# A minibinder against an Oceanotoga anti-sigma factor antagonist

The target was an anti-sigma factor antagonist from Oceanotoga, possibly a single domain of it.

Target sequence: MKCEYEQKLDNKVLLVKISGDFDVYFHKQIKDDLNTAIEREGSRYIILDFKNLNYIDSSGLGSLISLIKNTSSLSKKLCIISPKSNILKIFALTKLDQVLTIFKDYEEALKSYELN

Starting binder: SYFETLMELIEALPNLEREDQLRALDLLEDFFEKMEYFAVRREKIEEEGGRDEELERLDEAQEKYYQEAEEEMQYFLKRAKENQ

The predicted pose of the binder on its target:
């Protein structure tokens, strides 16, 4: 399980690449690290890159909900890019795709936010 | 079912006022964490050769939690309908 953080576009965007499994064993660490970064950094756009995320369980989904709450409280935008099809199916089955902003890739997110 | 109520609340989040949205998100976060907690706890009891009494206690705790959570979900669902 690995999170890599990158400031982009003159620190307007915090890009977080999440790799491995987002599950009961790692969800609190990932959540705490992400919430700390979101609160500390001035970036108004938080982009979670799920390209290399292989698995998420219900505790990981709970941590995503925590991130939705925190970014909303700080008036920041949160999106997910490049989720694999199995992750998308989990979002659809749980209806989280209706409250998560999901884009195909980084370029689509920038276009949607008018940051390109 | 409890899962159906959960999904209804997630769909209704946009119809809640901001303060209620944040409180509902707290509830949803906890519910998802508890789902995994109960699943992992059950698996561990079974792997360790746990007794039927331990499993019954877990089932009772899970049911009590789900009933209480559903009541809160229904409260927010009612508020979402009032805003439509």
């Amino acid at each position: 399980m690995k999170c890599e953080y990158e400031q982009k576009l003159d620190n307007k965007v915090l890009l977080v690449k999440i790799s491995g499994d987002f599950d009961v064993y790692f969800h609190k660490q990932i959540k705490d690290d992400l919430n700390t970064a979101i609160e500390r950094e001035g970036s108004r756009y938080i982009i979670l890159d799920f390209k290399n995320l292989n698995y998420i369980d219900s505790s990981g989904l709970g941590s995503l909900i925590s991130l939705i709450k925190n970014t909303s409280s700080l008036s920041k935008k949160l999106c997910i890019i490049s989720p694999k099809s199995n992750i998308l199916k989990i979002f659809a089955l749980t209806k989280l795709d209706q409250v998560l902003t999901i884009f195909k890739d980084y370029e689509e997110a920038l276009k949607s936010y008018e940051l390109n | 079912s409890y899962f159906e109520t959960l999904m209804e609340l997630i769909e209704a989040l946009p119809n809640l006022e901001r303060e209620d949205q944040l409180r509902a998100l707290d509830l949803l976060e906890d519910f998802f964490e508890k789902m995994e907690y109960f699943a992992v706890r059950r698996e561990k009891i079974e792997e360790e050769g746990g007794r039927d009494e331990e499993l019954e206690r877990l089932d009772e705790a899970q049911e009590k939690y789900y009933q209480e959570a559903e009541e809160e979900m229904q409260y927010f669902l009612k508020r979402a309908k009032e805003n439509q």

All structures and binding outcomes here came from computation, and none was measured.

## The middle of binder helix 2

The first mutant carried Met35Lys, in the binder's second helix, where methionine only grazed target Ser58. It was a better predicted binder than the starting design and became the reference for the next comparison. Lysine also just brushed Ser58, while binder Arg18 and Glu36 lost hydrogen bonds to the target, so the contacts did not explain the gain.

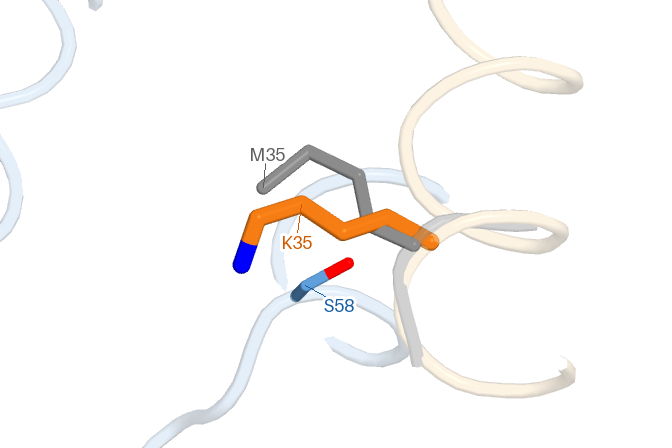
Met35Lys beside target Ser58, with the old side chain in gray, the new one in orange and target residues in blue. These views use one predicted model apiece and draw its polar contacts as dashes; the discussion ignores those that don't recur across predictions.

Glu29Ser replaced a glutamate that formed salt bridges with target Lys31 and Lys69 and lay against Gly62, Ile65 and Ser66. The result was a far better predicted binder, adopted as the reference. Serine hydrogen-bonded to the backbone of Gly62 and still touched Ile65 and Ser66. Nearby, binder Glu33 reached Gly62 and binder Leu22 met Lys69. A small polar side chain probably let the two helices sit more snugly, outweighing the lost salt bridges.

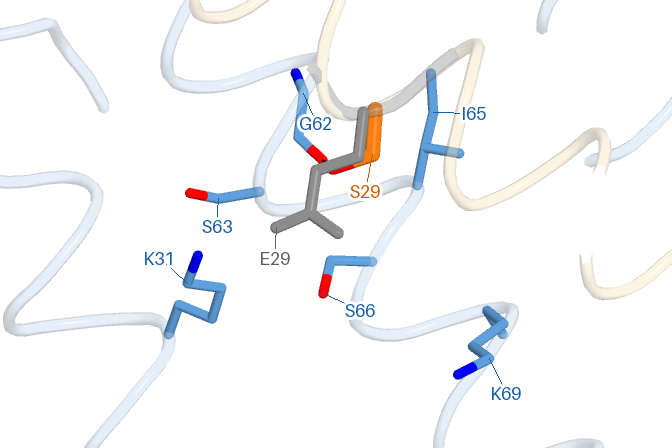
Glu29Ser with target Lys31, Gly62, Ile65, Ser66 and Lys69.

## The patch around target Val24

In Ile10Val+Glu36Met, the helix 1 isoleucine had rested on target Lys95 and Leu96. The glutamate had touched target Val24, Asp57 and Ser59, its negative charge close to that of Asp57. This mutant was a much poorer predicted binder. Both new residues kept the old partners, and Met36 added a backbone hydrogen bond to Ser58. Removing the like charge was evidently not enough, and the contacts did not show which mutation was costly.

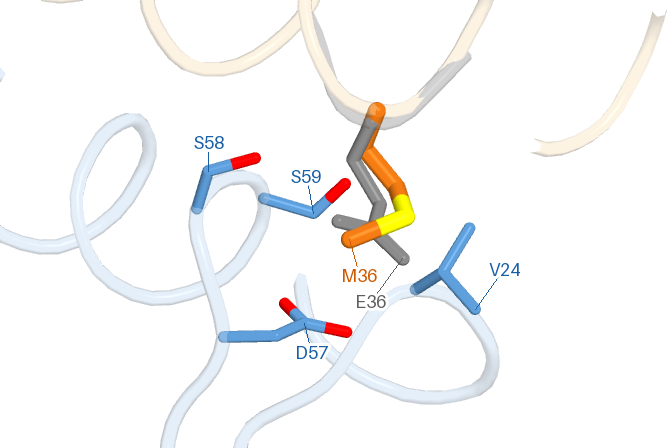
Glu36Met with target Val24, Asp57, Ser58 and Ser59.

Glu36Val+Val40Ala changed the same glutamate along with the valine one turn further on, which touched target Val24. It too was a far poorer predicted binder. Val36 lay against Val24, Ser58 and Ser59, but Ala40 made no lasting contact, and binder Phe32 lost its backbone hydrogen bond to Ser58. Uncovering Val24 may have hurt, as may placing a β-branched residue at 36.

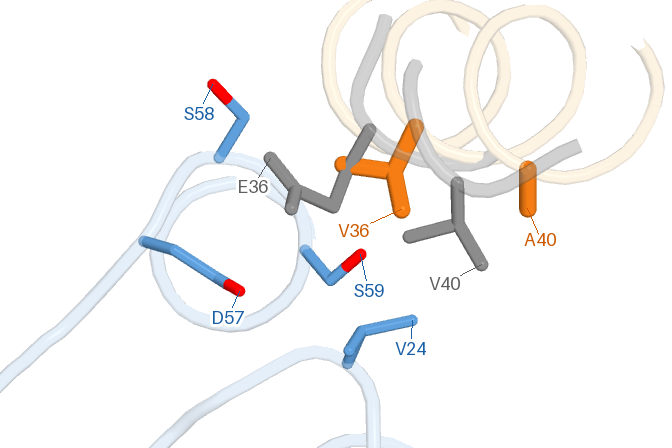
Glu36Val+Val40Ala with target Val24, Asp57, Ser58 and Ser59.

## Binder helix 3

Arg79Ile altered a residue with no persistent target contact. The mutant was an equally good predicted binder, more or less, and the reference was kept. Isoleucine also stayed clear of the target, which probably explained the indifference.

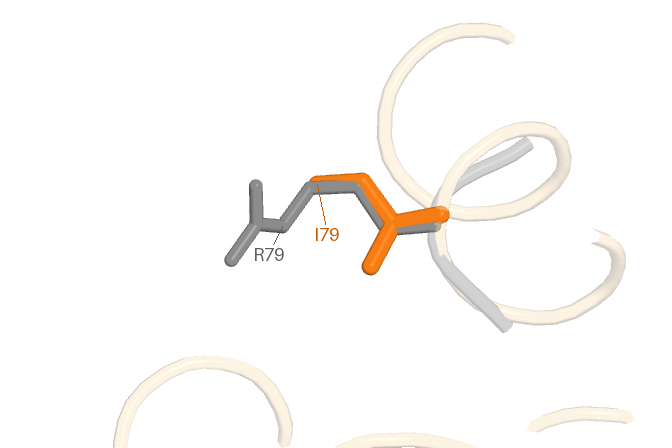
Arg79Ile, with no target residue near enough to be drawn.

## Along the target helix from Ser58 to Ser73

Leu22Val shortened a helix 2 side chain that leaned on target Lys69. A far poorer predicted binder resulted. Valine still touched Lys69, so the contacts gave no clear reason. Leucine may have covered the hydrocarbon part of the lysine better, and it is also more favorable in a helix.

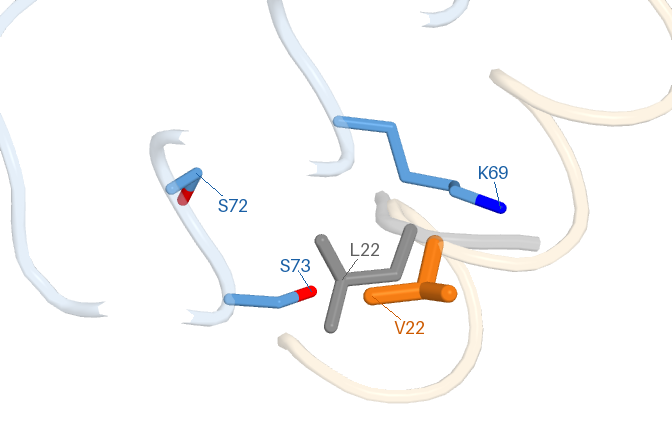
Leu22Val with target Lys69, Ser72 and Ser73.

Phe3Leu+Ser29Leu replaced a helix 1 ring that touched target Thr94 and the serine bonded to the backbone of target Gly62. This was a much poorer predicted binder, and the model could not place it reliably on the target. Leucine at 29 could not supply serine's side-chain hydrogen bond and may have crowded the site, although a contribution from Phe3Leu could not be excluded.

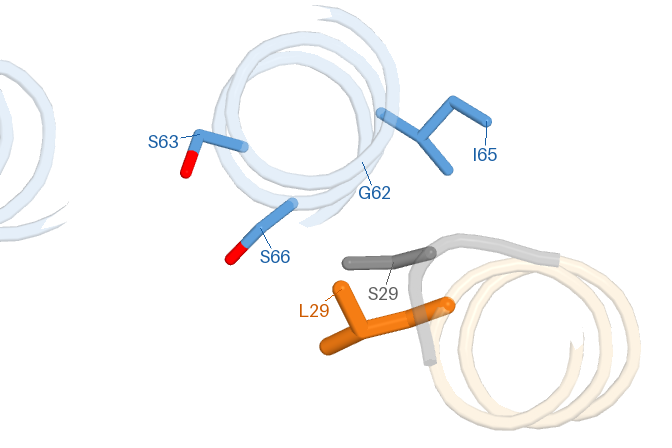
Ser29Leu with target Gly62, Ser63, Ile65 and Ser66.

Next came Glu11Gln+Phe32Leu. Glu11 had a salt bridge to target Lys95, while Phe32 sat against target Ser58, Leu61, Ile65 and Thr94. The pair made a poorer predicted binder. Gln11 touched Lys95 without the salt bridge. Leu32 kept Ser58 and Leu61 and met Gly62, but no longer reached Ile65 or Thr94. New hydrogen bonds from binder Glu33 and Glu36 did not compensate. An underfilled hydrophobic site was a plausible cause, though the mutations were not tried separately.

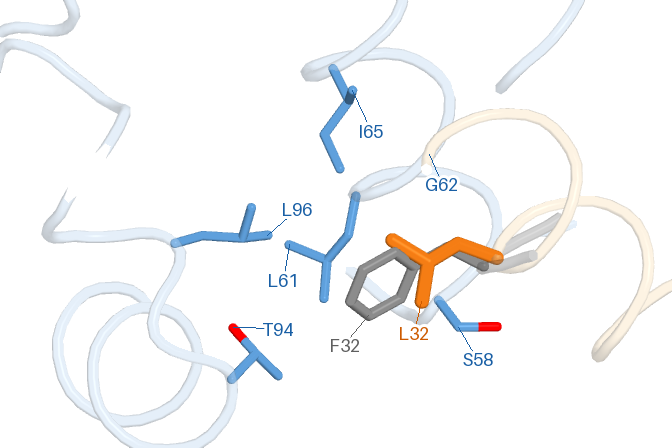
Phe32Leu with target Ser58, Leu61, Gly62, Ile65, Thr94 and Leu96.

## The target loop at Val24 and Tyr25

Glu36Gly+Val40Phe changed the glutamate beside target Asp57 and the valine on target Val24. The mutant was a better predicted binder, and both mutations entered the reference. Gly36 made only glancing contact, Phe40 covered Val24 and Tyr25, and binder Glu33 gained a hydrogen bond to target Ser63. The ring probably buried more of the loop, while glycine removed both bulk and a repulsive charge. Neither could be credited alone.

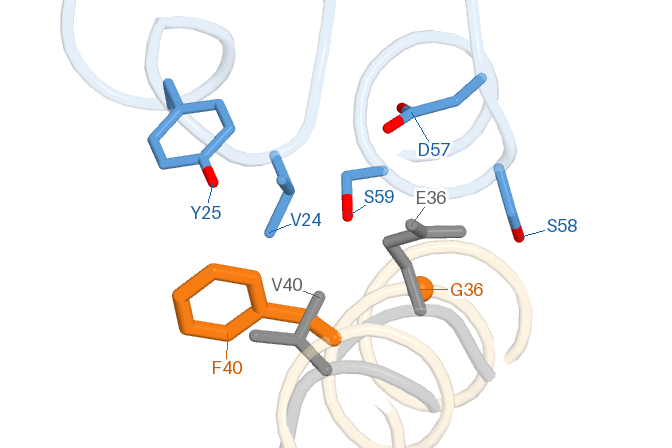
Glu36Gly+Val40Phe with target Val24, Tyr25, Asp57, Ser58 and Ser59.

Glu11Tyr+Phe40Trp replaced the salt-bridge partner of target Lys95 and the ring on Val24 and Tyr25. As a predicted binder it was comparable to the reference, which stayed in place. Tyr11 lay against target Lys95 and Gln98, and Trp40 kept both loop contacts while hydrogen-bonding to Tyr25. Either aromatic seemed acceptable at 40, unless a gain at one site masked a loss at the other.

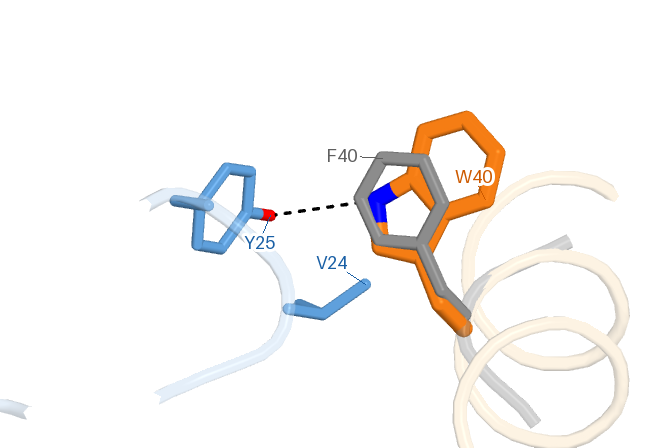
Phe40Trp with target Val24 and Tyr25.

## Binder residues facing target Lys69

Leu22Arg+Phe40Ala changed the leucine on target Lys69 together with the ring on Val24 and Tyr25. The combination was a far poorer predicted binder. Arg22 still met Lys69, bringing a like charge next to it, and binder Arg18 lost its hydrogen bonds to target Ser72. Ala40 touched only Val24. Both ends of the contact along helix 2 may therefore have suffered.

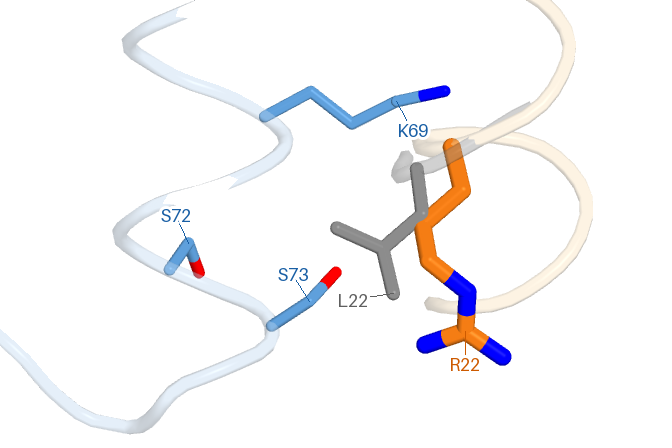
Leu22Arg with target Lys69, Ser72 and Ser73.

Leu25Arg replaced a leucine lying against target Ile65 and Lys69. This single mutation gave a much poorer predicted binder, with no dependable bound position. A long, positive side chain was probably ill suited to a hydrophobic contact bordered by a lysine.

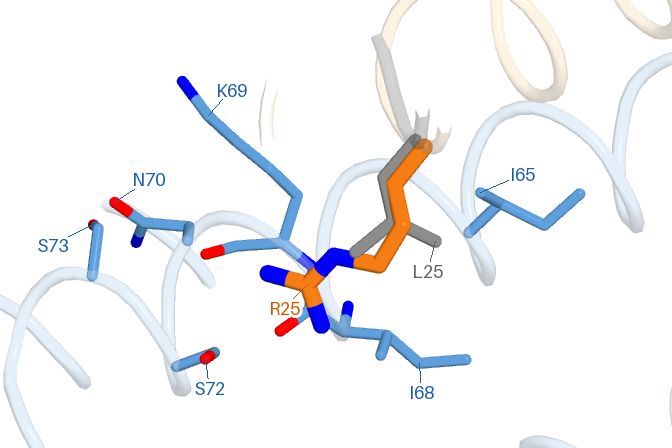
Leu25Arg laid onto the reference's pose, with target Ile65, Ile68, Lys69 and Asn70.

## Binder helix 1 and target Lys95

In Met7Ile+Lys64Ala, the methionine had touched target Lys95, whereas the helix 3 lysine had no regular target partner. The mutant was neither a better nor a poorer predicted binder to any clear degree, and was not kept. Ile7 met Thr94 and Lys95, and Ala64 stayed off the target. Binder Phe3 lost its Thr94 contact and Glu11 its salt bridge, suggesting that these were replaceable.

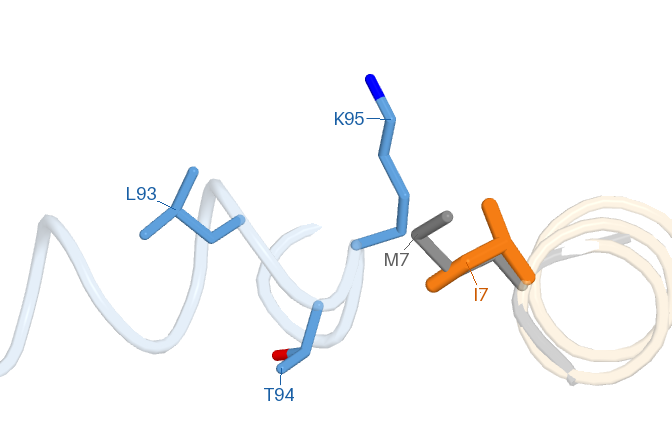
Met7Ile with target Leu93, Thr94 and Lys95.

Met7Gln+Gly36Lys changed that methionine and the glycine that skimmed target Val24, Ser58 and Ser59. It proved a far poorer predicted binder, and its placement on the target was uncertain. Lysine may have been too large at 36, despite its charge complementing target Asp57, or glutamine too polar at 7.

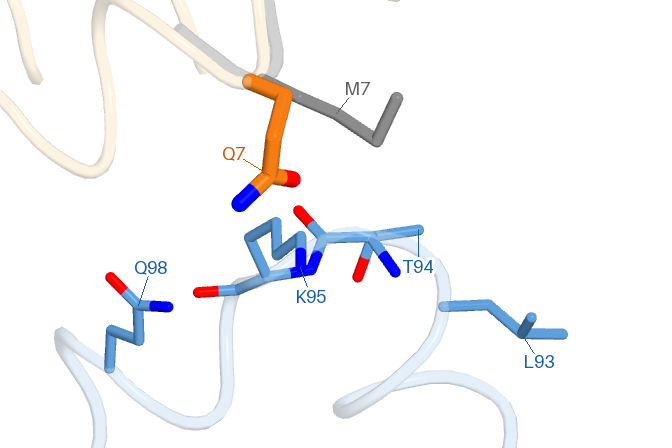
Met7Gln laid onto the reference's pose, with target Leu93, Thr94, Lys95 and Gln98.

Met7Ile alone again replaced the methionine on target Lys95. It was about as good a predicted binder as the reference, which stood. Isoleucine touched Thr94 and Lys95, with the same losses at binder Phe3 and Glu11 as before. This implied that Lys64Ala had mattered little.

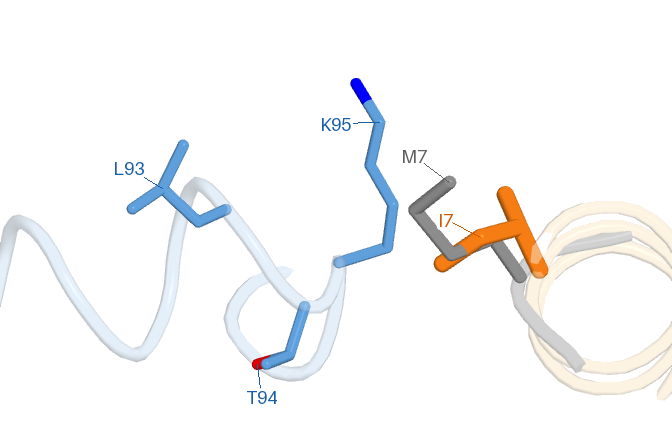
Met7Ile with target Leu93, Thr94 and Lys95.

Met7Leu put another hydrophobic residue in place of the methionine beside target Lys95. The outcome was a similar predicted binder, so Met7 remained. Leucine touched Thr94 and Lys95, binder Phe3 lost Thr94, and the Glu11 salt bridge survived. The position appeared to accept several nonpolar shapes.

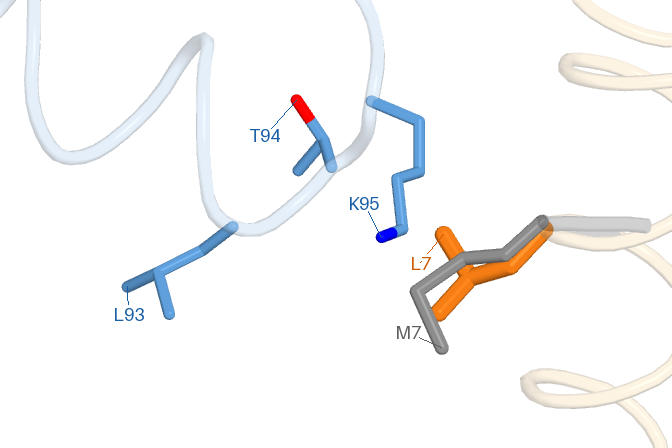
Met7Leu with target Leu93, Thr94 and Lys95.

## The whole interface

The best design carried Glu29Ser+Met35Lys+Glu36Gly+Val40Phe. It was a far better predicted binder than the starting design, with a confidently modelled interface.

Final binder: SYFETLMELIEALPNLEREDQLRALDLLSDFFEKKGYFAFRREKIEEEGGRDEELERLDEAQEKYYQEAEEEMQYFLKRAKENQ

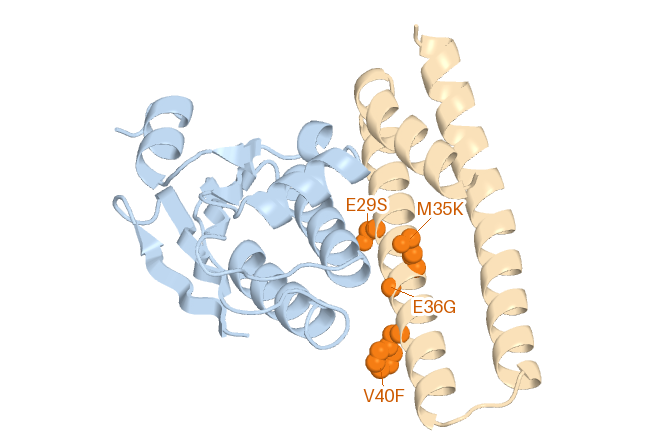
The final complex, with the target in pale blue, the binder in pale orange and side chains differing from the start as orange spheres.

Binder helix 2 carried most of the interface. The predictions favored leucine at 22 and 25, against target Lys69 and Ile65, and a small hydrogen-bonding residue at 29, facing target Gly62. On evidence from paired mutations, they also favored phenylalanine at 32 among target Leu61, Ile65, Thr94 and Leu96, and glycine at 36 with an aromatic ring at 40 over target Val24 and Tyr25. Lysine was preferred to methionine at 35 for unclear reasons, while methionine, isoleucine and leucine all served at 7. Binder Arg18, Asp26 and Glu33 made polar contacts with target Ser72, Lys69 and Lys31 respectively, but were never varied.

The predictions argued most directly against valine at 22, arginine at 25 and glutamate at 29. Arginine at 22, leucine at 29 or 32, alanine at 40, and methionine, valine or lysine at 36 appeared only in poorer predicted binders, though always alongside another mutation.